Substitutions in a minibinder against a Uma2 family endonuclease

The target is a Uma2 family endonuclease from Capillibacterium thermochitinicola.

Target sequence: MANKFSSWFEGKKCFPLALPLDVTLYKEGKPNVVQPDLLVICDQENIKEDDTYMGTPTLVVEILSEKTRSRDLIKKLDLYMQSGVEEYWIVNPFAEEITVYWFKEREIENSTTFKKGERAASFVFPGLGIDVNAVFG

Starting binder sequence: MSRRERRAADRVSLDRQLRTLDTFIRHRARDGADASEADLRAFRRSWLEALAEEFPVFADEVRRLI

Predicted complex (target, then binder):
């Protein structure tokens, strides 16, 4: 997944990061720190000299694990939507699905779930996508 | 922040998150996910239980929605 994102964003304003990075996002005036599995940054001016990122990523990817509770998934969806993230990908290796949420004006504008045999596609970045078979093998 | 102000802020936050839940359930049911009606009810219940824990002042109201 990270390689496909890196290729697609080559030479573009925005860029992906797949390294663990603390991201501070605000919901209702309160800070929440997360480490997304992959994010797309379009506001490079908010990366500090010590590589601390204090901005809001445009796109976030989270890969579910056995430790993920439904409550944690719900809280992350609400946080990303309310903090100004525009697109959120939930990669579910147990169902072998990728769900893509498009947030607009802090609401769910649209969503689509992609299964094996389909190509998961971004709402915010036309042409960005990944073969679901390539994610799950 | 006073108790009155905290209660008012919690009311606003709870109402917004209840609307988010409704929106999420509608999209989950229509977005091609492998989610049965029983799965959606269980997910909704889990979300409502989490909200009751987050907002103890409104917990009885929230649990009645289950």
């Amino acid at each position: 997944m990270a390689n496909k994102f890196s290729s697609w964003f080559e030479g573009k304003k925005c860029f992906p990061l797949a390294l663990p990075l603390d991201v501070t996002l605000y919901k209702e005036g309160k800070p929440n720190v997360v480490q997304p599995d992959l994010l797309v940054i379009c506001d490079q001016e908010n990366i500090k000299e010590d590589d601390t990122y204090m901005g809001t990523p445009t796109l976030v990817v989270e890969i579910l694990s056995e430790k993920t509770r439904s409550r944690d998934l719900i809280k992350k969806l609400d946080l990303y939507m309310q903090s100004g993230v525009e697109e959120y990908w939930i990669v579910n290796p147990f169902a072998e699905e990728i769900t893509v949420y498009w947030f607009k004006e802090r609401e769910i504008e649209n969503s689509t779930t992609f299964k094996k045999g389909e190509r998961a596609a971004s709402f915010v970045f036309p042409g960005l996508g990944i073969d679901v078979n390539a994610v799950f093998g | 922040m006073s108790r009155r102000e905290r209660r008012a802020a919690d009311r606003v936050s709870l109402d917004r998150q209840l609307r988010t839940l409704d929106t999420f359930i509608r999209h989950r049911a229509r977005d091609g996910a492998d989610a049965s009606e029983a799965d959606l009810r269980a997910f909704r219940r889990s979300w409502l239980e989490a909200l009751a824990e987050e907002f103890p002042v409104f917990a009885d109201e929230v649990r009645r929605l289950i």

All structures and outcomes described here are computed predictions, not experimental measurements.

1. E54Q, in helix 2 of the binder, underperforms the starting design by a wide margin in silico. E54 only grazes target K75, yet with Q54 the binder cannot be placed reliably on the target. Glutamine keeps the size of glutamate but removes its charge, which may weaken an attraction to the lysine in this design, although so marginal a contact does not explain so large a loss. The starting design remains the template, the best design so far and the basis for the next variant.

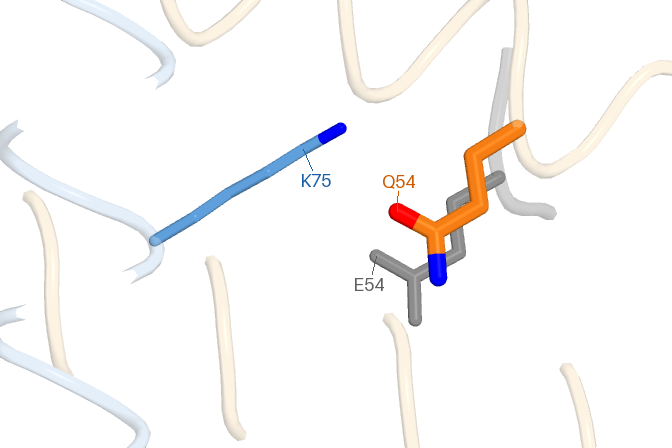
E54Q is shown beside target K75, with the old side chain in gray, the new one in orange and the target in blue. The close-ups each come from a single predicted structure, whose polar contacts are dashed; the description keeps to bonds found in a majority of the models.

2. R16S, in helix 1, comes out behind the template in the prediction. Binder R16 forms salt bridges with target E28 and D78 and rests against Q82, despite lying near the like charge of target K27. The serine variant has no dependable binding mode. Serine is short and neutral, so it probably can neither reach nor compensate the acidic groups, and R16 is retained.

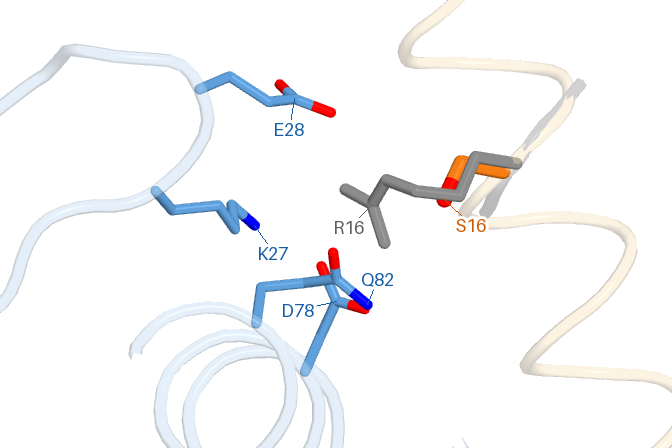
R16S is superimposed on the template's pose, with target K27, E28, D78 and Q82.

3. For R28K, also in helix 1, the predicted effect is negative. Binder R28 makes only glancing contact with target T99 and T113, and the placement of the lysine variant is uncertain. Because the charge is conserved, the reach or broader hydrogen-bonding capacity of arginine may matter, but the contacts do not establish this. The template is unchanged.

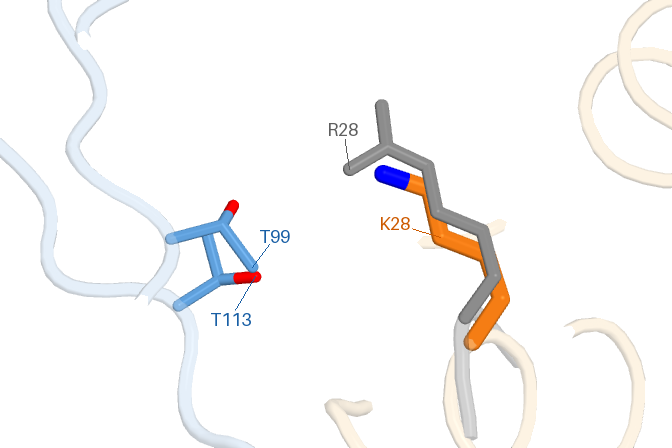
R28K is shown with target T99 and T113.

4. S13T/D31T falls far behind the template in the prediction. In helix 1, binder S13 hydrogen-bonds to target E28, while D31 lies against target T112 and hydrogen-bonds to T113, including a link between the two backbones. The variant yields no well-defined complex. Threonine branches close to the backbone and is often unfavorable in helices, which could disturb either site, but the loss cannot be assigned to one substitution. Neither is carried forward.

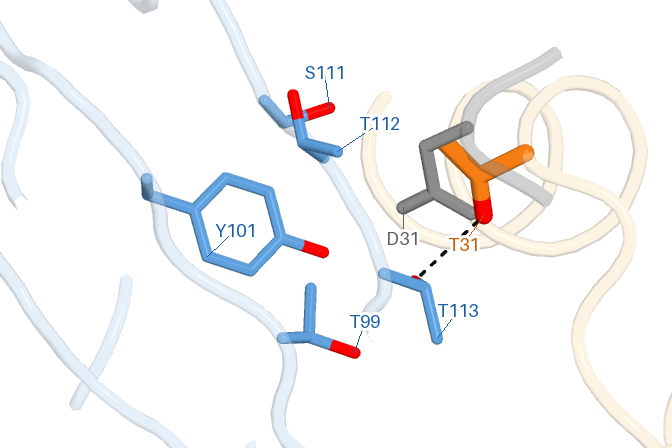
D31T is shown with target T99, Y101, S111, T112 and T113.

5. D31Y has a strongly negative predicted effect. Binder D31 sits at the end of helix 1 against the target strand bearing T112 and T113, and with tyrosine there the binder has no reliable position. Hydrogen bonding between backbones requires a close approach, which a bulky ring may obstruct. The template keeps D31.

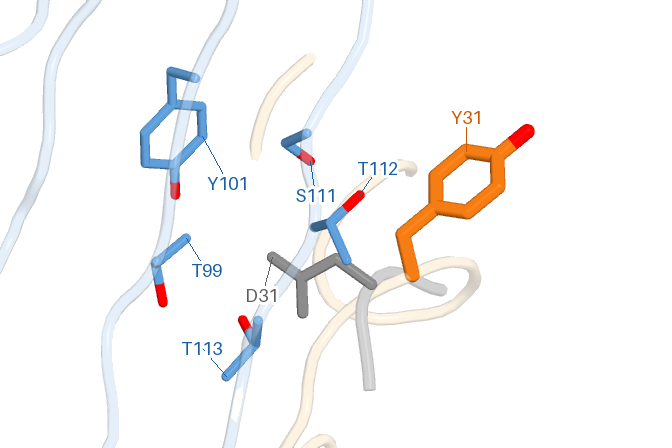
D31Y is overlaid on the template's pose, with target T99, Y101 and S111 to T113.

6. W47Q, in helix 2, greatly outperforms the template in silico. Binder W47 packs against target I74; glutamine preserves that contact and adds a hydrogen bond to the backbone of target S70. Helix 1 also engages differently, as binder T20 gains packing against target I74 and L77 and a hydrogen bond to D78. Meanwhile, binder S13 loses its bond to target E28, and R16 loses both its salt bridge to target D78 and its proximity to K27. A slimmer, polar side chain plausibly suits the backbone of the target loop and lets the binder settle against the adjoining helix. This variant becomes the template.

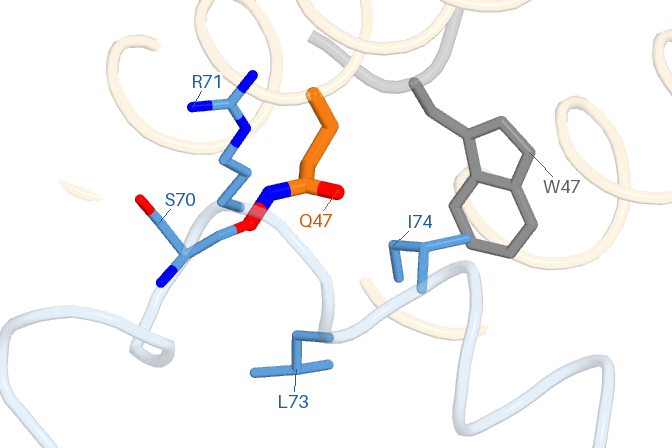
W47Q is shown with target S70, R71, L73 and I74.

7. S13A is about level with the template in the prediction. Binder S13 now only brushes target K27 and E28, and alanine remains similarly peripheral to E28. Elsewhere, binder Q17 ceases to pack against target D78. The serine hydroxyl appears dispensable in this background, but removing it brings no advantage, so S13 stays.

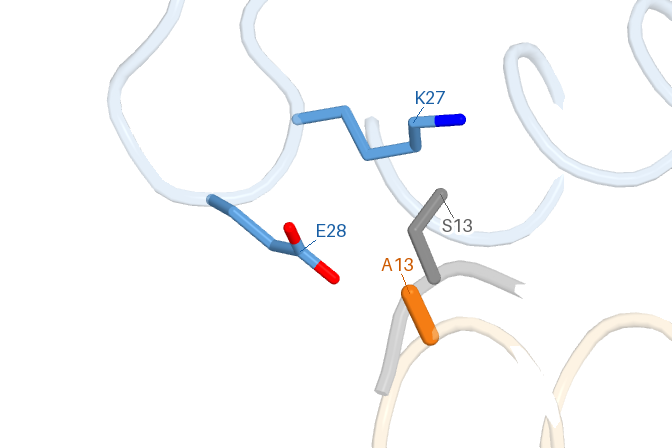
S13A is shown near target K27 and E28.

8. F24L/E54Q comes out ahead in the prediction. In helix 1, binder F24 contacts a hydrophobic patch formed by target L73, I74, L77 and Y101, and leucine keeps all of these but I74. Binder E54 by now forms a salt bridge with target K75; glutamine gives this up but still lies against the lysine. Binder R16 regains its salt bridge to target D78 and its proximity to K27, and Q17 picks up target I74. Binder T20 loses its bond to target D78 and its contact with M81, while R28 loses a salt bridge to target E97. The smaller leucine may allow a better overall fit, but neither substitution is isolated in this background. Both enter the template, even though E54Q alone is harmful in variant 1, which suggests that its effect depends on the rest of the binder.

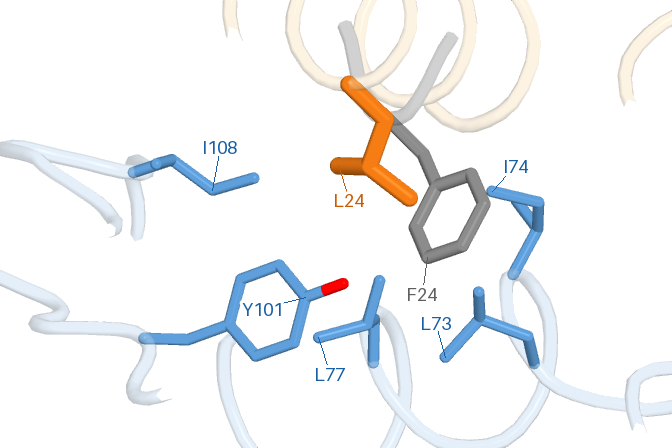
F24L is shown with target L73, I74, L77, Y101 and I108.

9. L21Y/F43Y underperforms severely in silico. Binder L21, in helix 1, rests on target I74, and binder F43, in helix 2, on target L73. With both tyrosines present, no convincing complex is modelled. The added bulk and hydroxyl groups may be poorly accommodated against these aliphatic residues, though either substitution could be responsible. Both are discarded.

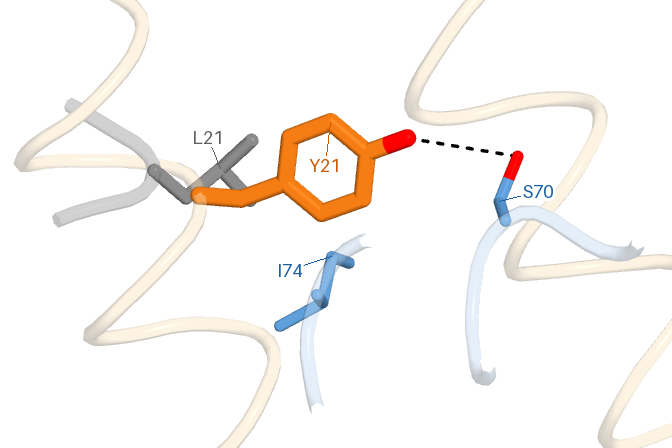
L21Y is shown with target S70 and I74.

10. The predicted effect of S46E, in helix 2, is positive. Binder S46 has no persistent contact with the target, whereas glutamate hydrogen-bonds to target S70. The longer side chain probably spans a gap that serine cannot, adding a polar attachment to the loop already held by binder Q47. E46 is carried forward.

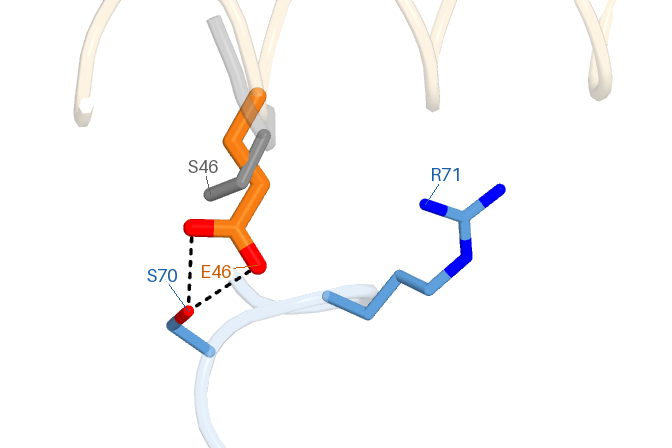
S46E is shown with target S70 and R71.

11. With R16Y, the binder comes out far behind in the prediction. In the template, R16 pairs with target E28 and D78 and packs along D78 and Q82; the tyrosine variant has no trustworthy placement. Since small serine and large tyrosine both do worse here, the position probably needs a positive charge on a long, flexible side chain. R16 is again retained.

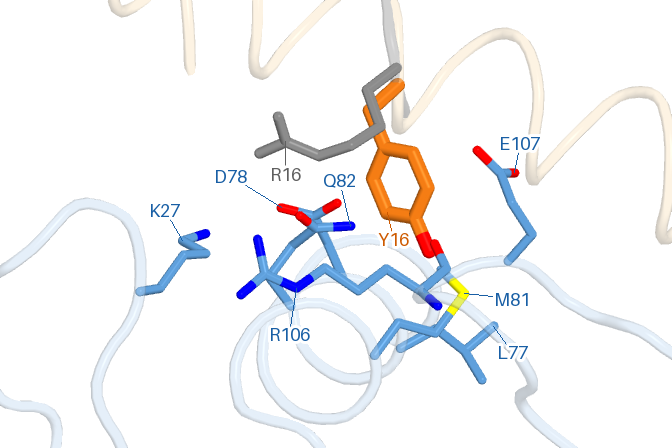
R16Y is superimposed on the template's pose, among target residues including K27, D78, M81 and Q82.

12. H27Y, in helix 1, is essentially neutral in silico. Binder H27 leans on target N110 and hydrogen-bonds to S111. Tyrosine keeps the N110 contact, extends to target I108 and bonds instead to the backbone of target E109, while binder L24 loses contact with target L77. One set of interactions along the strand seems to be traded for another of similar value, and the template keeps H27.

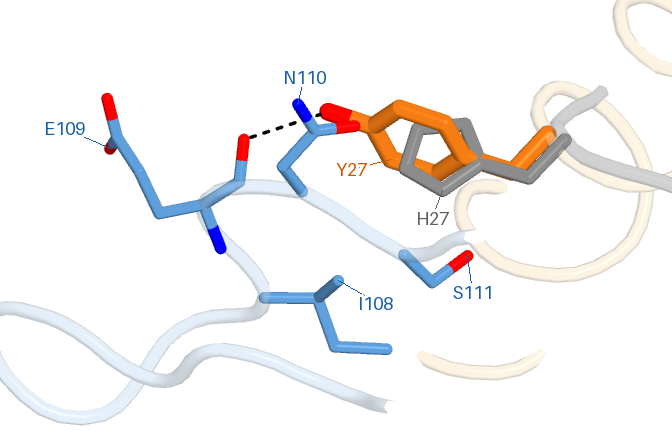
H27Y is shown with target I108, E109, N110 and S111.

13. L24T/R30K underperforms the template in silico. Binder L24 packs against target L73, L77 and Y101, whereas threonine only skims this patch. Farther along helix 1, R30 hydrogen-bonds to target N110 and the backbone of S111, whereas lysine makes no lasting contact. Reduced hydrophobic packing and lost hydrogen bonds are both plausible causes, and this variant does not separate them. Neither substitution is kept.

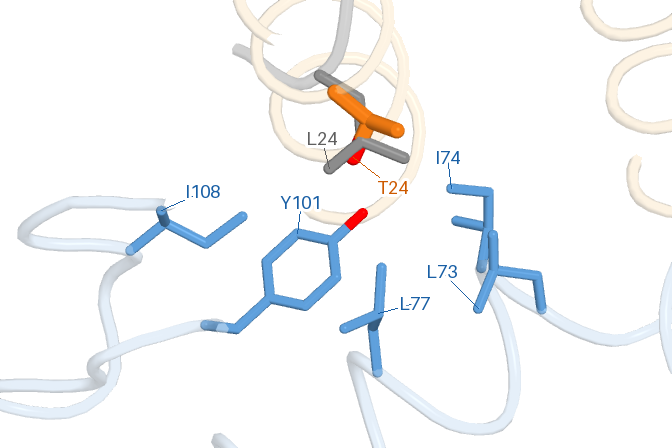
L24T is shown with target L73, I74, L77, Y101 and I108.

14. E46D leaves the prediction about where it was. The shorter aspartate loses the hydrogen bond from binder E46 to target S70 and finds no stable replacement. That bond alone is therefore unlikely to explain the gain in variant 10. A negative charge near target R71, which either acid supplies, may contribute instead. E46 remains in the template.

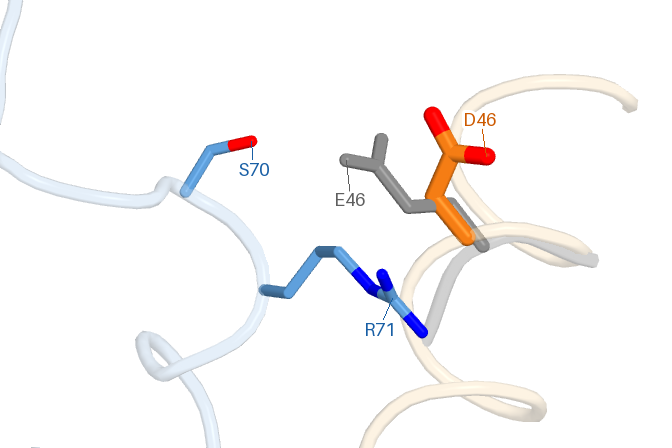
E46D is shown with target S70 and R71.

15. L21I performs on a par with the template in silico. Both side chains pack against target I74. Elsewhere, binder R16 gains contact with target M81, and L24 loses contact with target L73. The site appears to accept either shape of a medium-sized aliphatic residue, and the template stays as it is.

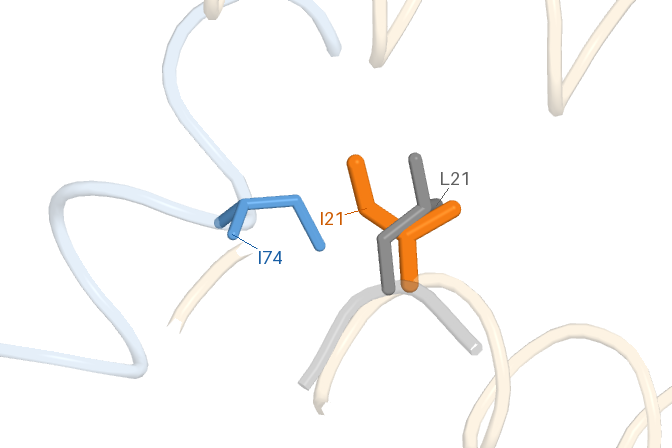
L21I is shown beside target I74.

16. D34F, in the loop between the binder's helices, outperforms the template in silico. D34 lies near target E97 and K115 in the starting design, but at this stage neither it nor phenylalanine contacts the target consistently. The changes are indirect: binder R28 recovers its salt bridge with target E97, while L24 loses contact with target L77 and R30 loses its bond to target N110. Removing a negative charge may make it easier for R28 to pair with E97, although no direct contact accounts for the gain. F34 joins the template.

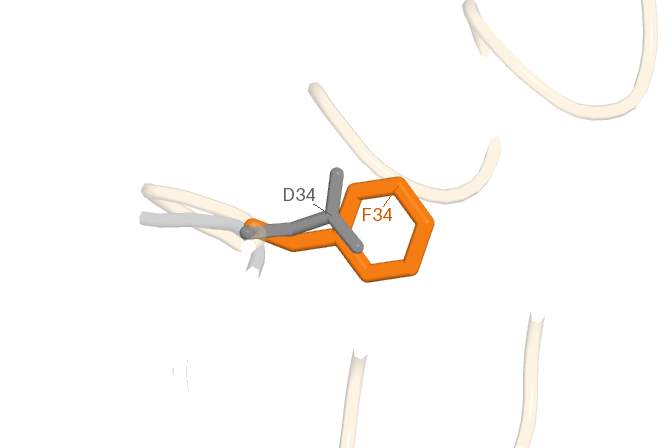
D34F is shown with no target residue near enough to be drawn.

17. For L24K, the predicted effect is large and negative. Binder L24 sits against target L73 and Y101, and the lysine variant cannot be positioned with confidence. Placing a charge in this hydrophobic patch probably incurs the cost of shedding water without adequate compensation. L24 is retained.

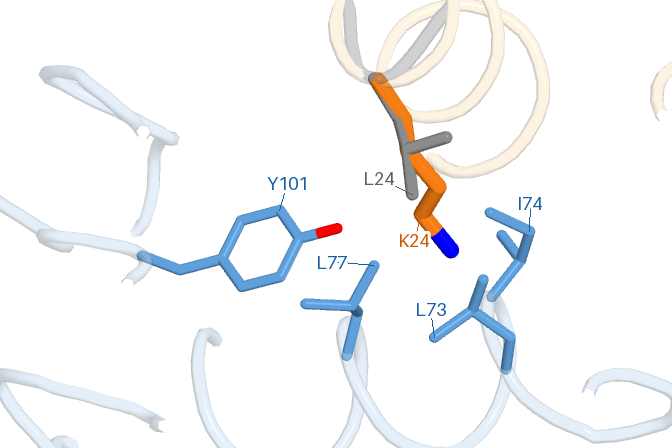
L24K is overlaid on the template's pose, with target L73, I74, L77 and Y101.

The best design overall is variant 16, which carries F24L/D34F/S46E/W47Q/E54Q. It comes out far ahead of the starting design in the prediction, and its interface is modelled with confidence.

Final binder sequence: MSRRERRAADRVSLDRQLRTLDTLIRHRARDGAFASEADLRAFRREQLEALAEQFPVFADEVRRLI

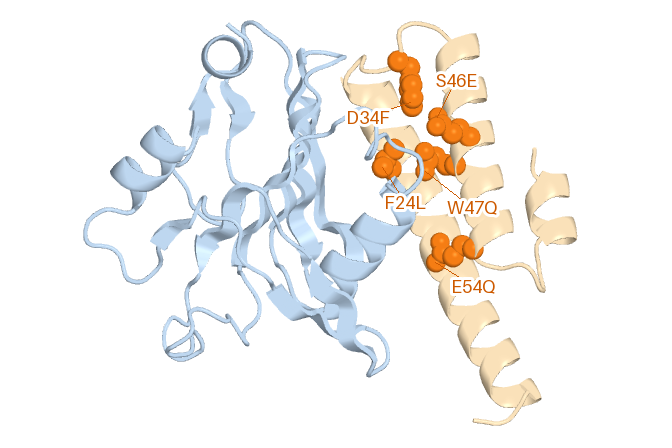
The final complex is shown with the target in pale blue, the binder in pale orange and the side chains that differ from the start as orange spheres.

The predictions favor a binder that covers target L73, I74, L77 and Y101 with uncharged, largely nonpolar side chains, here T20, L21, L24 and F43. Position 21 accepts leucine or isoleucine, and position 24 accommodates leucine or phenylalanine. Beside this patch, the target loop at S70 and R71 is best served by polar binder residues: glutamine rather than tryptophan at 47, an acid at 46, and E53 as a modelled partner for R71.

Around this center, the predictions favor binder arginines at 16, facing target E28 and D78, and at 28, facing target E97. The target strand from N110 to T113 is held by binder H27, R30 and D31, with tyrosine an acceptable alternative at 27. Phenylalanine is preferred to aspartate at loop position 34, apparently for indirect reasons. The changes to avoid in the binder are serine or tyrosine at 16, lysine at 24 or 28, and tyrosine at 31, along with the pairs S13T/D31T, L21Y/F43Y and L24T/R30K. Removing the charge at 54 calls for caution, since it fares well here only in designs that also carry F24L and W47Q.